The binder covered a surface of a SET domain-containing protein-lysine N-methyltransferase made mostly of loops, including an extended stretch near the C-terminus and a neighbouring pocket of aromatic and acidic residues.

The target sequence: MNKDIIVKKSKINKKGVFAARDFNKGEVVLKWNPKILEKSEVQKLKDSQKHYLYENGKDKYFLMQSPEKFVNHSCEANTQVKNSCDVAVRDIKKGEEITSDYGKGGSISFVCQCGSKNCRGVIK

The starting design, a 68-residue minibinder: QNFDRALVREAARRAGMSERRLLRAMRELSRDAPIVRIELPSDDDPDGPSVLIDADGRRYEVYPNNRR

Predicted complex (target, then binder):
């Protein structure tokens, strides 16, 4: 049970991951625990499940689970992906939403509404 | 293809954005290839995104921020 984060309603989307304590720059905020799928298993997923696929580029697919699947995108994200973890790129205060920049290594294109000042609008 | 304004409004409503913001995104995306279709989520997945589809078949989710 991860006491360092909380899943709750987000202004960015329906749910988000929030800091339950302060984190320093460079700290691991969240370690992923995905279901690892082969390509044949991906073909059997429902469309609603496919929203949570992360492709690592070597014929391995991560089906993201709670809580990592609820980490929302921001164009001014406060974490980066490193070794299947969300790692703070700056100090994060308790109560802040934990965010990632999906455009840096993400596999989907989308219309963005992260709300950041420098929002890119669309992510290709 | 002409889009029904009601369809654009519904996709914007589901995404929690203004109709104007969605139209702007569609215009921007259409610079590469025109957006030719909007798919609303089915009733059995109402929390899913709406999807814009361009003439090249590229898919752009309008409800992006729960994705990894």
């Amino acid at each position: 049970m991860n006491k360092d984060i909380i899943v709750k309603k987000s202004k960015i989307n329906k749910k988000g991951v929030f800091a339950a304590r302060d984190f320093n720059k460079g700290e691991v905020v969240l370690k992923w625990n995905p279901k690892i799928l082969e390509k044949s298993e991906v073909q059997k997923l429902k469309d609603s499940q496919k929203h949570y696929l992360y492709e690592n580029g070597k014929d391995k697919y991560f089906l993201m689970q709670s809580p990592e699947k609820f980490v929302n995108h921001s164009c001014e994200a406060n974490t980066q992906v490193k070794n299947s973890c969300d790692v703070a790129v700056r100090d994060i205060k308790k109560g802040e939403e934990i965010t990632s920049d999906y455009g840096k290594g993400g596999s989907i294109s989308f219309v963005c509404q992260c709300g950041s000042k420098n929002c890119r609008g669309v992510i290709k | 293809q002409n889009f029904d304004r009601a369809l654009v409004r519904e996709a914007a409503r589901r995404a929690g954005m203004s109709e104007r913001r969605l139209l702007r995104a569609m215009r921007e995306l259409s610079r590469d290839a025109p957006i030719v279709r909007i798919e609303l989520p089915s009733d059995d997945d109402p929390d899913g995104p709406s999807v814009l589809i361009d003439a090249d078949g590229r898919r752009y989710e309008v409800y992006p921020n729960n994705r990894r």

At the start, the binder's third strand paired through E61 with the backbone of target S109 and V111, while its second helix lay over target V111, V122 and K124. A binder loop reached target K14, S48 and H51. At the end of the binder's tail, R68 sat in the pocket, among target W32, M64 and Y102, and formed a salt bridge with target D86. All structures and outcomes described here came from computation, not experiment.

Step 1 was L52E, at a leucine in the binder's second strand that only grazed target V111. The variant was a poorer predicted binder and could not be placed reliably on the target. A charged side chain may have disturbed nonpolar packing within the binder.

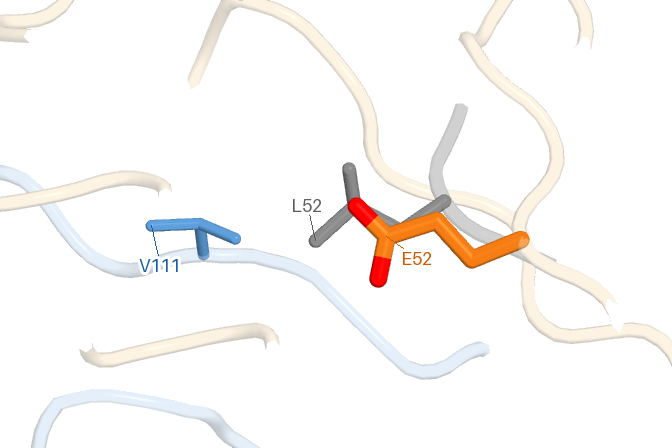
L52E is shown near target V111, with the old side chain gray, the new one orange and target residues blue. These views use one predicted model apiece and draw its polar contacts as dashes; the description keeps to bonds found in a majority of the models.

Step 2 combined D47W/R59S/P64I. Binder D47 had formed a salt bridge with target K14, while binder R59 and P64 had brushed target S109 and N13, respectively. The modelled interaction got weaker, and no dependable arrangement emerged. Losing the charge pair was a plausible cause, though any of the mutations could have contributed.

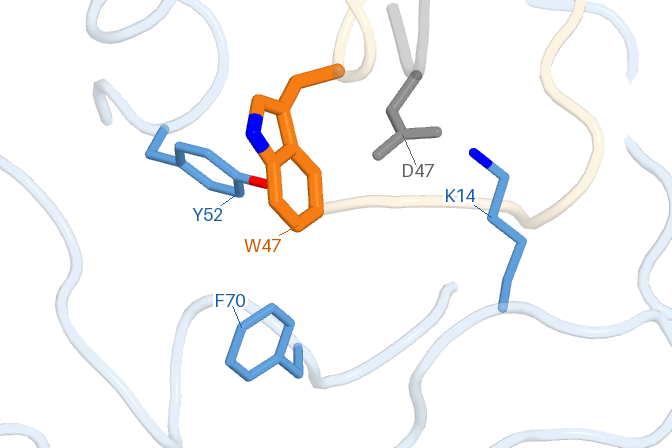
Binder D47W is shown with target K14, Y52 and F70.

In step 3, L29Y replaced a leucine of the second helix that rested against target V122 and K124. This gave a poorer predicted binder with an uncertain position. The larger, more polar ring may not have fitted where the helix met the target.

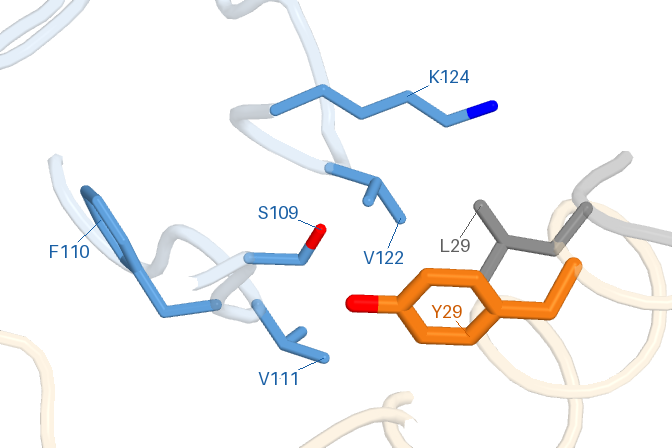
L29Y is shown beside target V111, V122 and K124.

Step 4 made Y60N/P64I/R67L. Binder Y60 had lain against target S109, and binder P64 near target N13. Binder R67 had touched target H51, Y102 and I108, with hydrogen bonds to H51 and Y102. The modelled interaction weakened, leaving no trustworthy structure. Strand and tail may both have lost support, but their effects could not be separated.

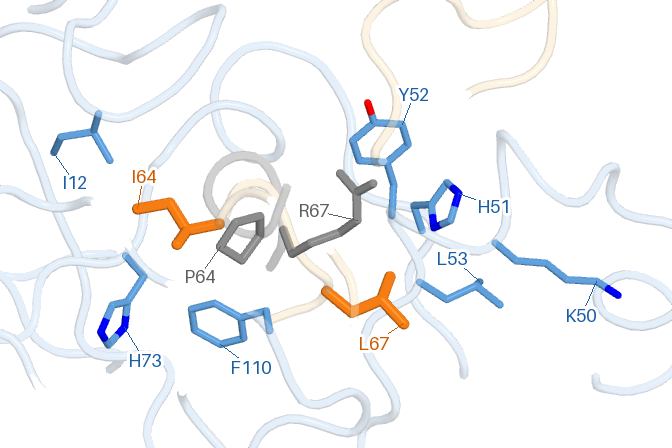
R67L and P64I are shown with target I12, H51, Y52, H73 and F110.

Step 5 introduced G16Y/R21T/Y60L. The loop glycine had skimmed target Q113, the helical arginine had hydrogen-bonded to the backbone of target C112, and the tyrosine had leaned on target S109. The result was a poorer predicted binder whose placement was unclear. Threonine was probably too short to keep the arginine's bond, although the other mutations may have mattered as much.

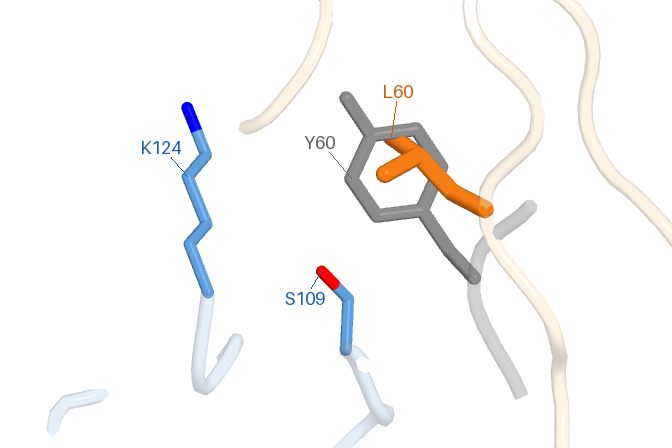
Y60L is shown with target S109 and K124.

Step 6 tried E28W/P64G/R67T. The glutamate, in the second helix, had contacted target V122. In the tail, the proline had grazed target N13 and the arginine had engaged target H51, Y102 and I108. The modelled interaction became weaker. With no reliable complex to inspect, a floppier tail and a crowded helix were only possible explanations.

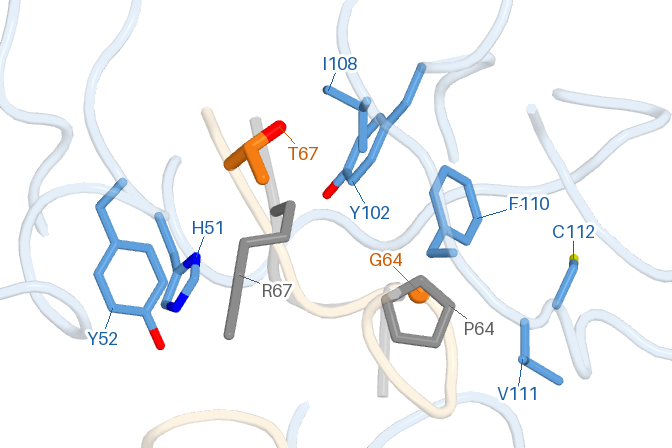
R67T and P64G are shown among target H51, Y102, I108 and F110.

Step 7 was N65L, at a tail asparagine in marginal contact with target I12, N13, N72 and Q113. The variant was a better predicted binder and became the best design so far. The binder shifted, setting the leucine against target K14, H51 and Y52. Binder Y63 gained contact with target I12, and binder D45 with target D47 and H51. Binder R67 gave up its bond to the backbone of target H51 and replaced binder R68 in the pocket. A nonpolar side chain probably settled against the target's rings more readily than the amide could.

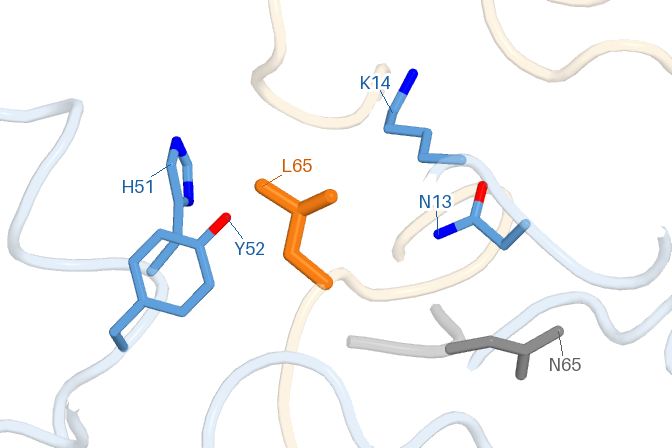
N65L is shown with target N13, K14, H51 and Y52, the old binder overlaid on the new pose.

Step 8 added R68P to the N65L design, in which the terminal arginine touched target I108 and bonded through its backbone to target S107. The modelled interaction got weaker. Proline made no lasting contact, and binder Y63 lost its hold on target H73. Binder D45 lost packing against target H51 but gained a bond to the backbone of target S48. Even outside the pocket, the arginine seemed to have steadied the tail.

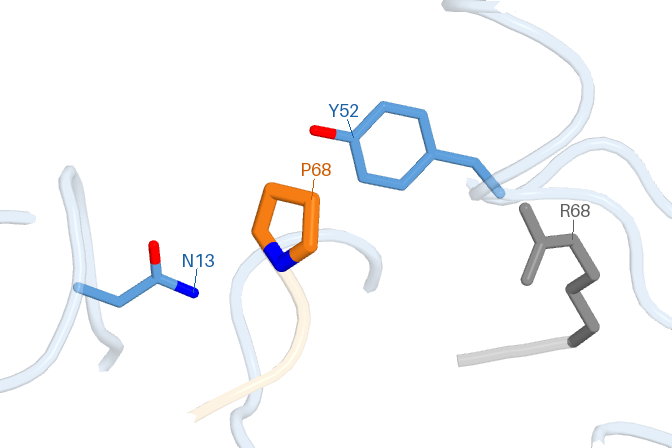
R68P is shown with target N13 and Y52, the old binder overlaid on the new pose.

In step 9, R67P changed the arginine that now lay among target W32, Y54, M64, V71 and Y102, bonding to the backbone of target E68 and pairing with target D86. A poorer predicted binder resulted. The pose moved, and proline met target H51, I108 and F110, with a backbone hydrogen bond to target Y102. These contacts apparently did not compensate for removing a long, positively charged side chain from the pocket.

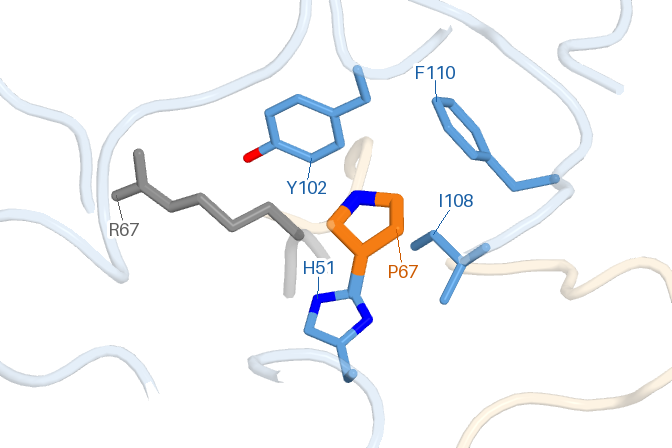
R67P is shown with target H51, Y102, I108 and F110, the old binder overlaid on the new pose.

Step 10 combined Y63W/N66R/R67P. The tyrosine had touched target I12, N13, H73, C112 and Q113 and bonded to the backbones of target H73 and V111. The asparagine had rested on target Y52, and the arginine had filled the pocket. The modelled interaction got far stronger, and these mutations joined N65L in the best design so far.

The pose shifted again. Binder W63 lay against target H51, and binder P67 against target Y52. Binder R66 paired backbones with target H73 and touched target I108 and F110, while binder L65 moved to target I12, N72 and C114. Binder R68 returned to the pocket and target D86. Elsewhere, binder S42 bonded to target D47 and binder D47 regained target K14, although binder P64 lost its packing. R67P may have been acceptable here, unlike in step 9, because the rearranged tail seated another arginine in the pocket. No single mutation could be given the credit.

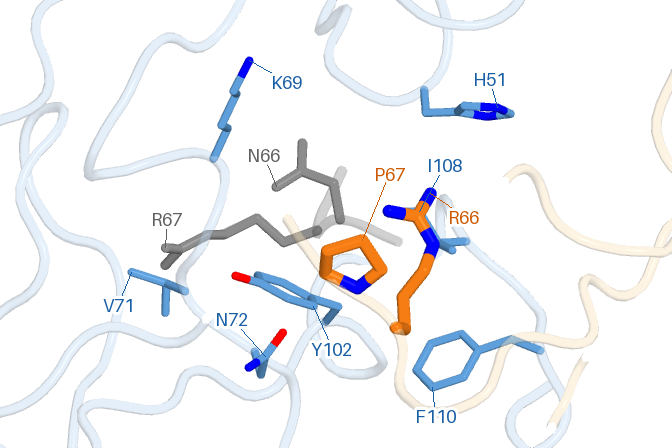
R67P and N66R are shown with target H51, V71, Y102, I108 and F110, the old binder overlaid on the new pose.

Step 11 was R21K, at the helical arginine that bonded to the backbones of target C112 and G121. The modelled interaction was about the same, and arginine was retained. Lysine lay against target Q113 instead, suggesting that those bonds were dispensable or that the new contact offset their loss.

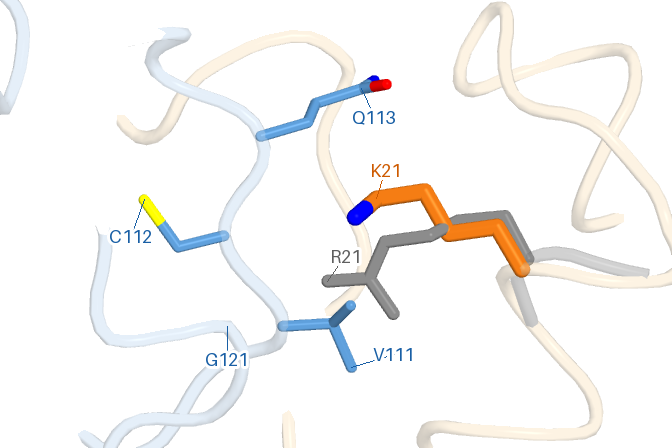
R21K is shown with target V111, C112, Q113 and G121.

Step 12 made D45L/R59H/V62A. The loop aspartate had touched target D47 and S48 and hydrogen-bonded to target H51. In the third strand, the arginine had brushed target S109 and the valine had pressed against target V111. This was a far poorer predicted binder. The new side chains kept similar neighbours, but the bond to target H51 disappeared. So did the links from binder S42, D47 and P64 to target D47, K14 and Q113, respectively, although binder R68 gained contacts. A disrupted polar loop and thinner packing from alanine could both have contributed.

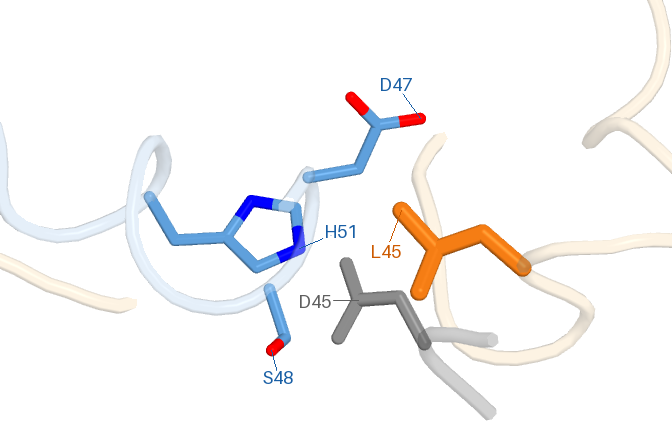
D45L is shown with target D47, S48 and H51.

In step 13, L65Y replaced the leucine that nestled among target I12, N72 and C114 and bonded through its backbone to target N13. The modelled interaction weakened. Tyrosine touched only target N13. Despite new tail contacts elsewhere, binder R66 lost its backbone pairing with target H73, and binder S42 and D47 lost their polar links. The ring was probably too bulky for the leucine's niche.

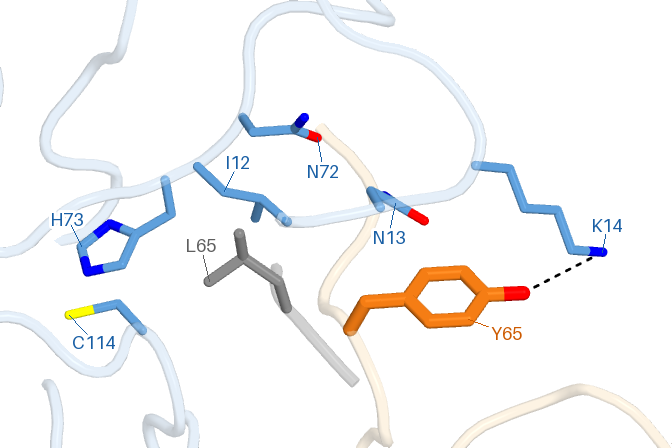
L65Y is shown among target I12, N13, N72, H73 and C114.

Step 14 tried D32N, at an aspartate of the second helix that formed a salt bridge with target K124. The variant was neither a better nor a poorer predicted binder to any clear degree, and was not carried forward. Asparagine found no stable partner, so the bridge had probably added little, as is common for charge pairs exposed to water.

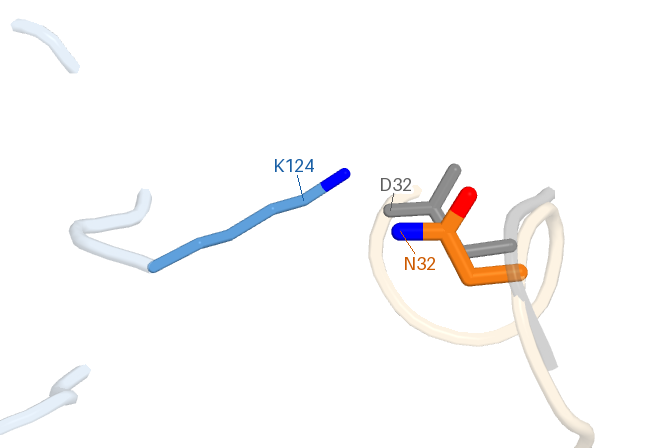
Binder D32N is shown beside target K124.

Step 15 introduced G16T/R59Y/R68F. Binder G16 and R59 had made glancing contact with target Q113 and S109. Binder R68 had been surrounded by target W32, Y54, M64, E68, K69 and Y102, held by hydrogen bonds and the salt bridge to target D86. The modelled interaction became much weaker, and the binder's position was unresolved. Phenylalanine could not supply that charge pair, making it the likeliest cause, though it was not tested alone.

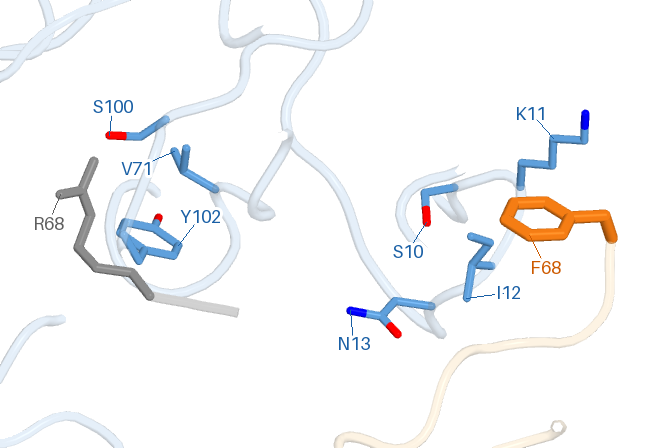
Binder R68F is shown with target I12, V71, S100 and Y102, the variant overlaid on the earlier design's pose.

Step 16 was R66V, at the arginine that paired backbones with target H73 and touched target I108 and F110. The modelled interaction changed little, so the best design so far stood. Valine kept the backbone pairing and the contact with target F110, while the loop around binder D45 rearranged its bonds. This position seemed to work more through its main chain than its charge.

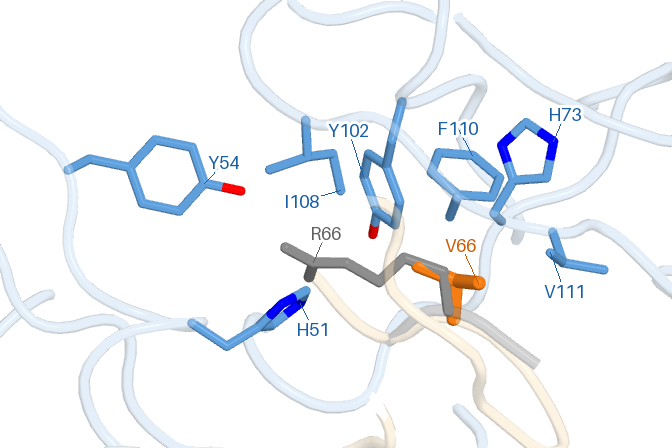
R66V is shown with target H73, Y102, I108 and F110.

Step 17 combined P49K/P64L/L65R. Binder P49 had rested on target H51, and the backbone of binder P64 had bonded to target Q113. The leucine had occupied the niche formed by target I12, N72 and C114. The variant was a much poorer predicted binder and had no convincing placement. Putting a charge in that niche and removing prolines that stiffened the loops were both plausible causes.

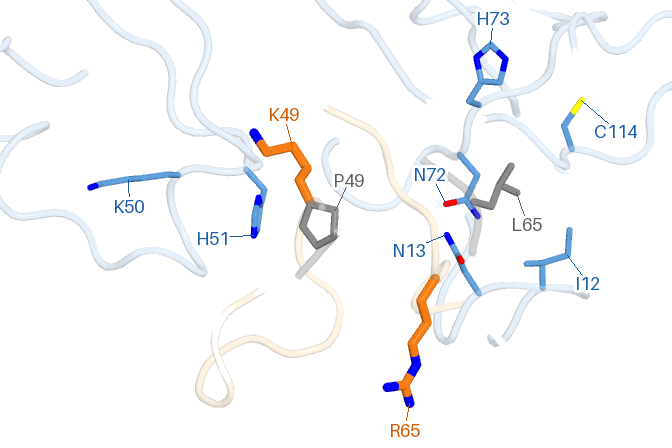
L65R and P49K are shown with target I12, H51, N72 and C114, the variant overlaid on the earlier design's pose.

The best design overall came from step 10 and carried Y63W/N65L/N66R/R67P. It was a far better predicted binder than the start, and its interface was modelled with confidence.

Its sequence: QNFDRALVREAARRAGMSERRLLRAMRELSRDAPIVRIELPSDDDPDGPSVLIDADGRRYEVWPLRPR

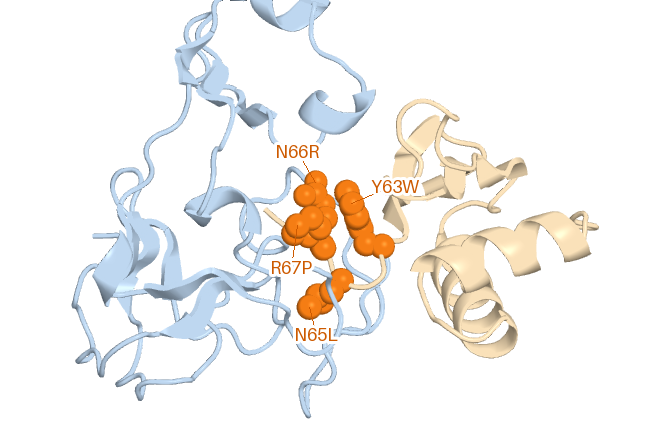
The whole final complex is shown with the target pale blue, the binder pale orange and side chains that differ from the start as orange spheres.

The predictions favored a tail that delivered an arginine, finally binder R68, into the pocket at target W32, Y54, Y102 and D86. They also favored leucine at binder position 65, where it outperformed both asparagine and tyrosine. Binder W63, R66 and P67 helped as a set, covering target H51, F110 and Y52, although valine served about as well at position 66. Since the tail changed partners as the pose moved, its positions were best judged together.

The favored design also kept binder E61 paired with target S109 and V111, nonpolar side chains at binder L29 and V62, and polar ones at binder S42, D45 and D47, though the evidence for V62 and that loop was indirect. Binder positions 21 and 32 tolerated conservative changes. The predictions argued against a negative charge at binder position 52, tyrosine at 29 or 65, proline at 68, and any removal of the pocket arginine without another to take its place.